Scientist: The target is a DNA primase/nucleoside triphosphatase C-terminal domain-containing protein from Planctomycetota.

Target sequence: MMKVKPFKGFVKSCCLVADNARYPAADLYLTYVNWCINRKVTVYDQFWFLEMLEKQGFTYNARPGKSYFEGITVLPTHRVE

Starting nanobody, with both chains numbered sequentially: QVQLAETGGGLVQPGGARTLSCAASESIANAKIVGWYRQAPGKPRELVAEIVNNDYELYGDSLKGRFTISRDNAANTVNLQMNNLAPEDTALYYCNAIYPELGGGEQYWGQGTQVTVSS

Computed backbone of the complex, before any changes:
Amino acid sequence: MMKVKPFKGFVKSCCLVADNARYPAADLYLTYVNWCINRKVTVYDQFWFLEMLEKQGFTYNARPGKSYFEGITVLPTHRVE
Amino acid sequence: QVQLAETGGGLVQPGGARTLSCAASESIANAKIVGWYRQAPGKPRELVAEIVNNDYELYGDSLKGRFTISRDNAANTVNLQMNNLAPEDTALYYCNAIYPELGGGEQYWGQGTQVTVSS
Repeated sequence: MMKVKPFKGFVKSCCLVADNARYPAADLYLTYVNWCINRKVTVYDQFWFLEMLEKQGFTYNARPGKSYFEGITVLPTHRVE
Repeated sequence: QVQLAETGGGLVQPGGARTLSCAASESIANAKIVGWYRQAPGKPRELVAEIVNNDYELYGDSLKGRFTISRDNAANTVNLQMNNLAPEDTALYYCNAIYPELGGGEQYWGQGTQVTVSS
């Protein structure tokens, strides 16, 4: 029900929204999961997360092995190694 | 390339139990997420359970208390113990893993193992 508030908090805290940005979908999900764990909020699965990003207007590009989202990236201080 | 191979599926009576196992061709200790998803006919794939950062366990909302995920680093497997199975648990069960890589993590899926609960 109130799943959207933590999602938007993740985007605001960890992400940069820009037309020319892109980021690997798996790494974006891992960053979201780690943020949720650190904030002690419920973690939702990767398919819910991808659907939520699409609902917010970010474009998903499916590719074998390395799918990515356009319009969003992770701030350098929050990127996984 | 990481290969994931599921075993342990088959026909189970209602109320029964079953353990699924996923063998990985790379060390699962190096994966950031390992887990199990399932897909019943006509339904979207859904989370069953996953382990994040080798210690944090997450379960699907409707599966809490009946299913237990574990990893066995010596066998290099991720296991799913399923108890009190019901027809609603009938699905193709997929192993999933996310490994870190230069330039981004890679996601891998197994081919799936069928679990069928019949009355």

Colleague: All the structures and binding outcomes here are computed, not measured.

Scientist: Is it favourable to give the binder tyrosine in place of Ile33, valine in place of Leu58 and aspartate in place of Gly105?

Colleague: No, it's predicted to be unfavourable. Originally, Ile33 in CDR1 rests against target Tyr29 and Leu30, Leu58 in CDR2 meets target Val43, and Gly105's backbone in CDR3 hydrogen-bonds to target Asp27. The mutant has no reliable pose. Aspartate may repel Asp27, but no mutation can be singled out.

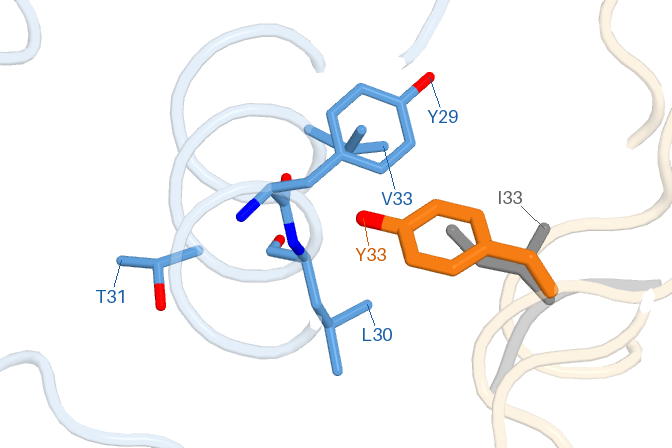
Tyrosine in place of Ile33, overlaid on the earlier pose near target Tyr29 and Leu30, with the old side chain gray, the new orange and the target blue. Only one of the repeated predictions is pictured each time, with dashes for its possible hydrogen bonds; the text follows the consensus of the predictions, so the two can differ.

Scientist: Is the binder improved by tryptophan in place of Glu106 and asparagine in place of Gln107?

Colleague: The predictions say so, making this the best design so far. In CDR3, Glu106 only grazes target Gly65 and Lys66, whereas the broad tryptophan ring lies against them. Asn107 keeps the hydrogen bond to target Gln46, which binder Trp109 now contacts too. Either mutation could be responsible.

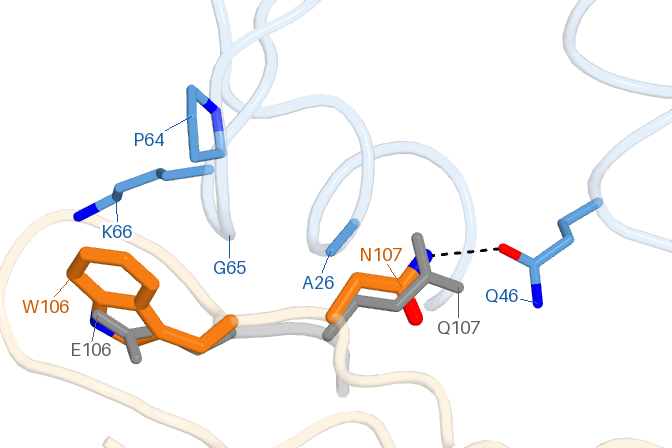
Tryptophan in place of Glu106 and asparagine in place of Gln107, near target Gln46, Gly65 and Lys66.

Scientist: What would you expect from asparagine in place of Gly103 and leucine in place of Asn107?

Colleague: Expect much weaker binding. Beforehand, Gly103's backbone hydrogen-bonds to target Lys66, and Asn107 to target Gln46. This CDR3 mutant can't be placed confidently. Leucine's side chain cannot hydrogen-bond, and losing glycine may strain the loop.

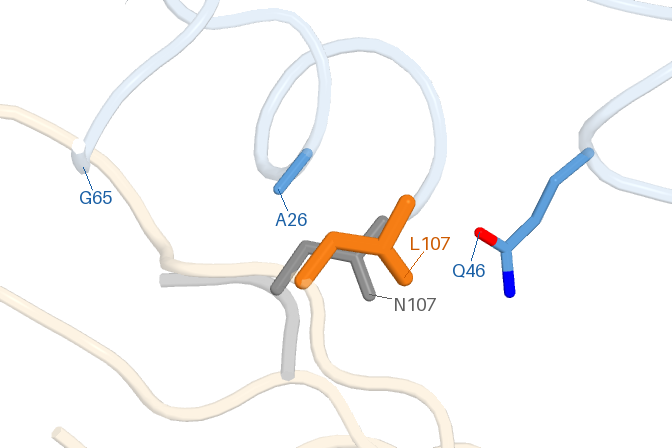
Leucine in place of Asn107, near target Gln46.

Scientist: How does lysine in place of Glu50 affect binding strength?

Colleague: Predicted strength decreases. Framework Glu50 only brushes target Tyr29 in the best design so far, and the mutant lacks a dependable pose, so the contacts don't explain the cost of reversing this charge.

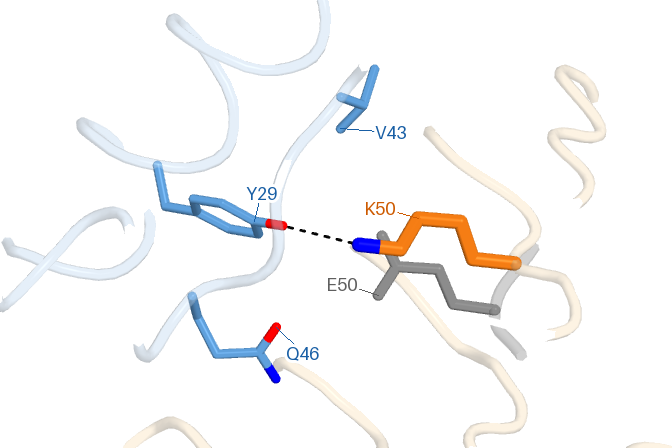
Lysine in place of Glu50, near target Tyr29.

Scientist: Do leucine in place of Ile98 and aspartate in place of both Gly105 and Asn107 push affinity up or down?

Colleague: Far down, as modelled, with no convincing pose. Within CDR3, Ile98 had only skimmed target Ala26, Tyr29 and Gln46, while the other two hydrogen-bonded to target Asp27 and Gln46. Added negative charge near Asp27 is a plausible problem.

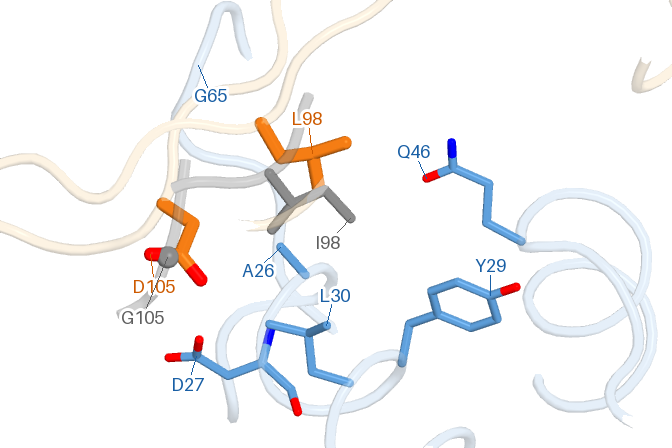
Aspartate in place of Gly105 and leucine in place of Ile98, near target Ala26 and Asp27.

Scientist: Would isoleucine in place of Lys32, valine in place of Leu58 and proline in place of Ile98 hurt the binder's grip?

Colleague: No, predicted binding holds about steady, though the mutations aren't kept. The pose differs, yet Ile32 in CDR1 still meets target Leu30, and Val58 still meets target Val43. Pro98 retains only the faint touch on target Gln46. Preserved hydrophobic packing may explain the tolerance.

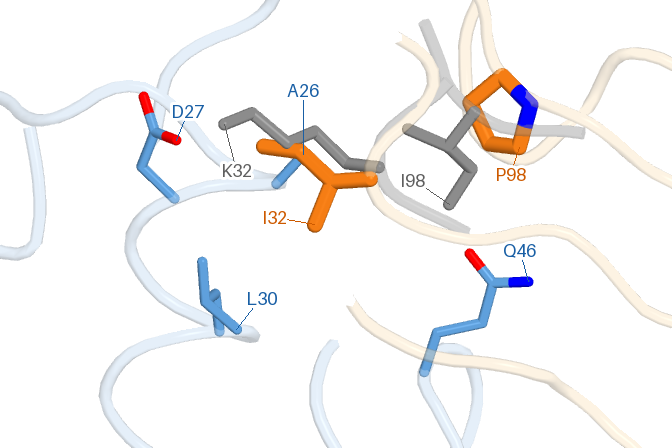
Isoleucine in place of Lys32 and proline in place of Ile98, near target Leu30 and Gln46, with the old binder overlaid on the new pose.

Scientist: Is tryptophan in place of Tyr56 favourable alongside aspartate in place of both Gly105 and Asn107?

Colleague: No, it's computed to be very unfavourable. Tyr56 in CDR2 normally leans on target Ile37, but no trustworthy pose emerges here. Both mutants with this aspartate pair fare badly, which casts suspicion on the pair without clearing tryptophan.

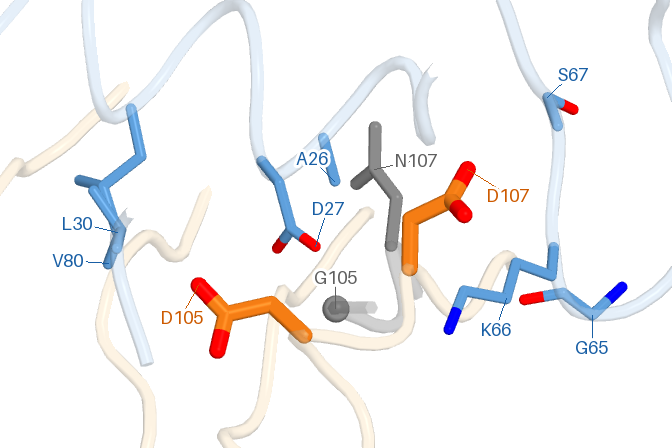
Aspartate in place of Gly105 and Asn107, near target Asp27 and Lys66.

Scientist: Does lysine in place of Gly105 improve the binder?

Colleague: It appears not; predicted binding worsens. The backbone bond to target Asp27 goes, and lysine finds no stable partner despite its complementary charge. The pose shifts: binder Trp106 gains target Ala25, but framework Tyr37 and Leu47 lose target Gln46 and Asp45, respectively. Lysine may be too long here.

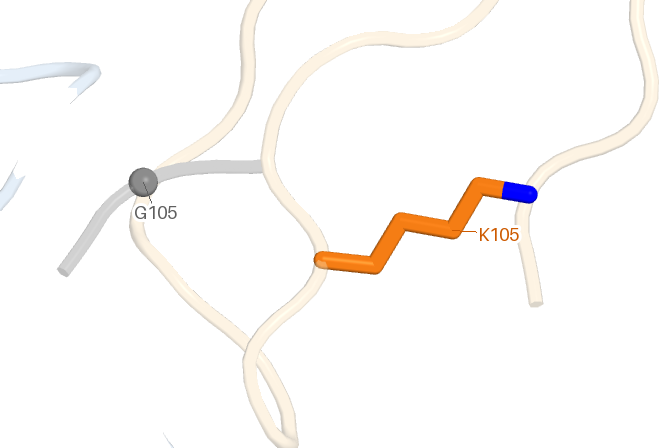
Lysine in place of Gly105, with the old binder overlaid on the new pose and no target residue close enough to draw.

Scientist: What should I expect from leucine in place of Ile33, alanine in place of Tyr56 and isoleucine in place of Asn96?

Colleague: Expect far weaker binding, with no clear pose. Alanine lacks the ring that covered target Ile37, and isoleucine can't reproduce the hydrogen bond from Asn96 in CDR3 to target Gln46. Packing against target Tyr29 and Leu30 could change too, so the blame is uncertain.

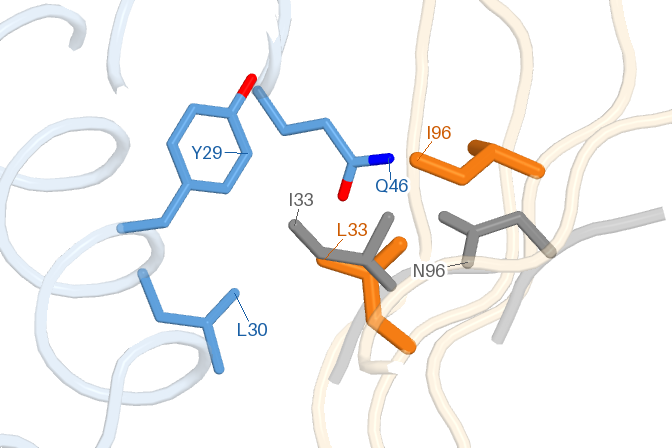
Leucine in place of Ile33 and isoleucine in place of Asn96, near target Tyr29, Leu30 and Gln46.

Scientist: What is the impact of phenylalanine in place of Val52?

Colleague: Computed binding strength falls sharply. Val52 in CDR2 nestles against Val33 and Ile37 on a target helix. The mutant's placement is uncertain, but the ring is probably too bulky for that spot.

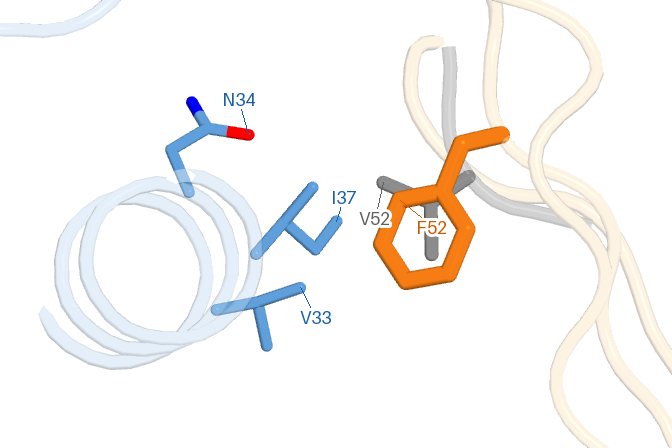
Phenylalanine in place of Val52, near target Val33 and Ile37.

Scientist: Which way does affinity go with methionine in place of Lys32, aspartate in place of Asn53 and isoleucine in place of Leu58?

Colleague: Steeply down, in the prediction. Lys32 and Leu58 had contacted target Leu30 and Val43, while Asn53 in CDR2 hydrogen-bonded to target Asn34. Aspartate removes a hydrogen-bond donor, but with no credible pose that explanation is tentative.

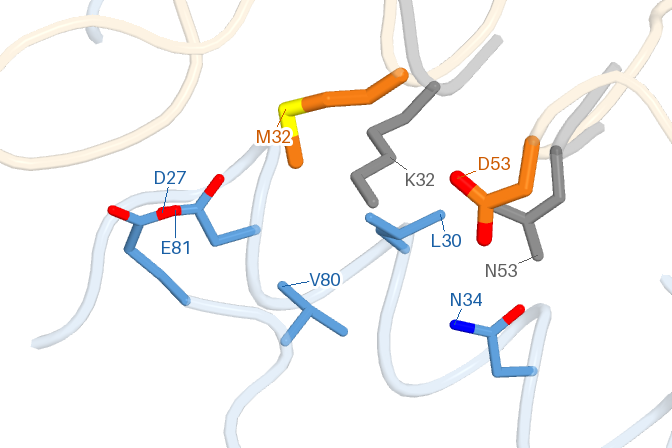
Methionine in place of Lys32 and aspartate in place of Asn53, near target Leu30 and Asn34.

Scientist: Would histidine in place of Leu58 and isoleucine in place of Gly104 loosen the grip?

Colleague: Yes, modelled binding weakens. His58 keeps the packing against target Val43 and adds a hydrogen bond to its backbone. In CDR3, however, Ile104 loses glycine's light contacts with target Pro24, Asp27 and Lys66. A stiffer loop might outweigh the new bond.

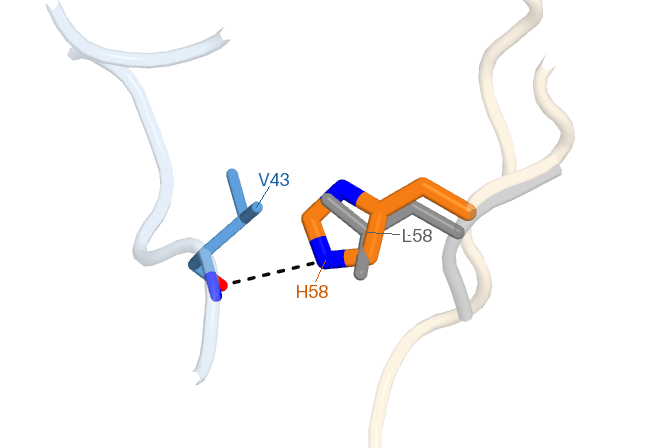
Histidine in place of Leu58, near target Val43.

Scientist: Is serine in place of Gly105 a favourable mutation?

Colleague: Yes, it's predicted to be, and this becomes the best design so far. Serine keeps the backbone bond to target Asp27 and adds another through its small hydroxyl side chain. Binder Leu102 also gains a backbone hydrogen bond to target Lys66, suggesting a better-seated CDR3.

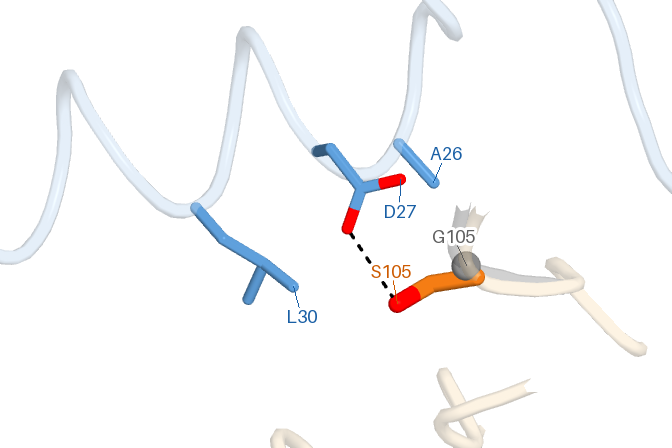
Serine in place of Gly105, near target Asp27.

Scientist: Is the binder improved by phenylalanine in place of Gly104?

Colleague: Apparently not; computed binding worsens. The ring lies against target Pro24 and Lys66, but the backbone hydrogen bonds that binder Gly104 and Leu102 made to Lys66 disappear. The packing seemingly doesn't repay that loss.

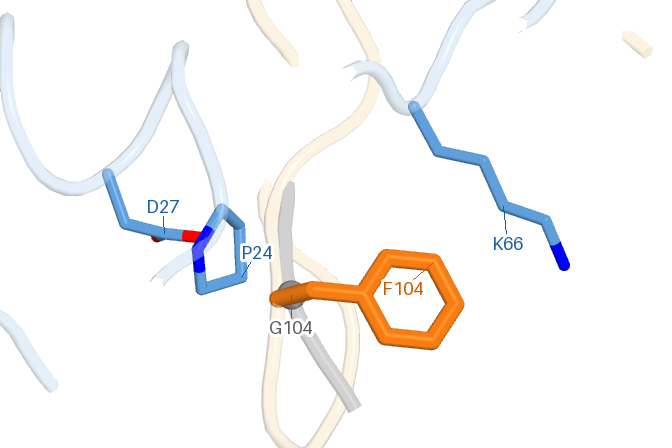
Phenylalanine in place of Gly104, near target Pro24 and Lys66.

Scientist: What would you expect with phenylalanine in place of both Glu50 and Asn96?

Colleague: Expect much weaker binding. Phe50 trades a slight touch on target Tyr29 for packing against Val33 and Val43, while Phe96 meets target Gln46 without asparagine's hydrogen bond. The pose shifts, and binder Arg45 gains a salt bridge to target Asp45, but binder Tyr37 loses Asp45 and Gln46. Depriving Gln46 of polar partners is probably costly.

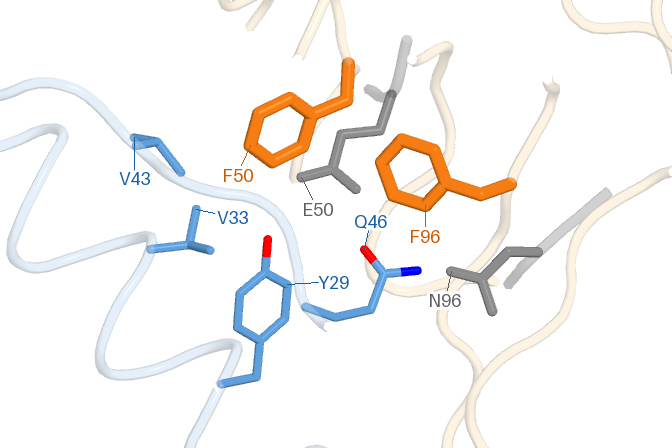
Phenylalanine in place of Glu50 and Asn96, near target Val33, Val43 and Gln46.

Scientist: What is the effect of leucine in place of Ile33, isoleucine in place of Leu58 and valine in place of Trp106?

Colleague: Predicted binding strength increases, giving a new best design so far. Leu33 keeps target Leu30 but leaves Tyr29, Ile58 keeps target Val43, and Val106 keeps target Gly65 and Lys66. Binder Tyr37 loses packing and a hydrogen bond with target Gln46, so the contacts don't explain the gain.

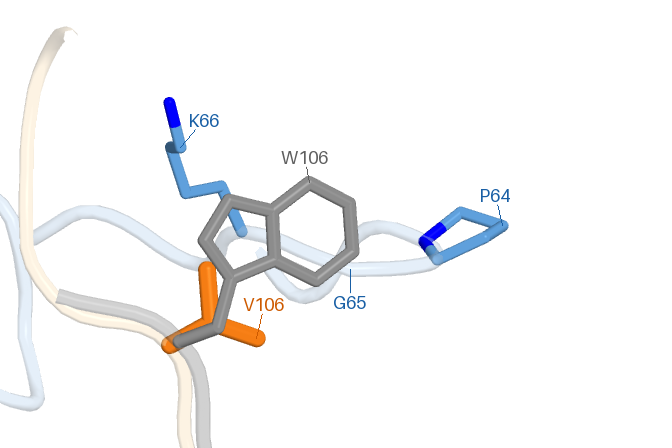
Valine in place of Trp106, near target Gly65 and Lys66.

Scientist: Do leucine in place of Val52 and phenylalanine in place of both Ile98 and Gly104 move affinity up or down?

Colleague: Neither, as modelled, so they aren't kept. Leu52 preserves contact with target Val33 and Ile37. Phe98 adds target Tyr29 and Gln46 to Ala26 and Leu30, Phe104 presses more fully on target Pro24 and Lys66, and binder Tyr37 and Trp109 gain contacts with Gln46. However, binder Asn53 loses target Asn34, and binder Leu102 and Val106 lose Lys66, perhaps cancelling those gains.

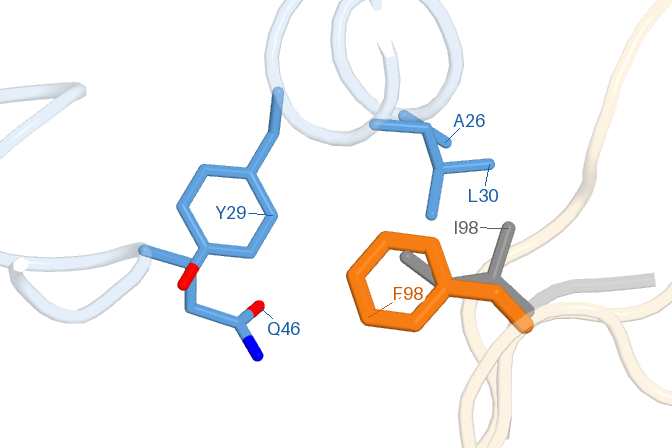
Phenylalanine in place of Ile98, near target Ala26, Tyr29, Leu30 and Gln46.

Scientist: Which design is best overall?

Colleague: The one carrying Leu33, Ile58, Ser105, Val106 and Asn107. It's predicted to be far better than the start, with moderate confidence in its interface.

Its sequence: QVQLAETGGGLVQPGGARTLSCAASESIANAKLVGWYRQAPGKPRELVAEIVNNDYEIYGDSLKGRFTISRDNAANTVNLQMNNLAPEDTALYYCNAIYPELGGSVNYWGQGTQVTVSS

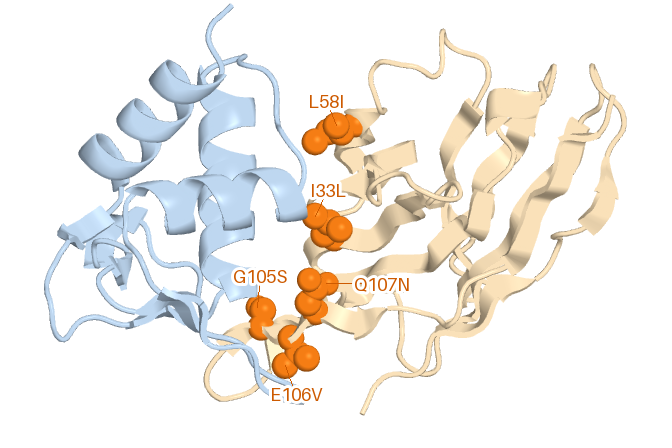
The final complex, with the target pale blue, the binder pale orange and side chains that differ from the start as orange spheres.

Scientist: What does this target want from a binder?

Colleague: The predictions favour medium-sized aliphatic side chains at binder positions 33, 52 and 58, covering target Leu30, Val33, Ile37 and Val43. Binder Tyr56 also covers Ile37, and framework Tyr37, Arg45 and Trp109 surround target Phe47. Valine suffices at binder position 106, against target Gly65 and Lys66.

They also favour neutral hydrogen-bonding partners: binder Asn96 and Asn107 for target Gln46, Asn53 for target Asn34 and, most clearly, Ser105 for target Asp27. Keeping binder Gly104 seems to help CDR3's backbone reach Lys66.

On the binder, they discourage lysine at 50 or 105 and phenylalanine at 52 or, by itself, at 104. Aspartate at 53, 105 or 107 and hydrophobic residues at 96 or 107 also look risky, though that evidence comes only from combined mutations.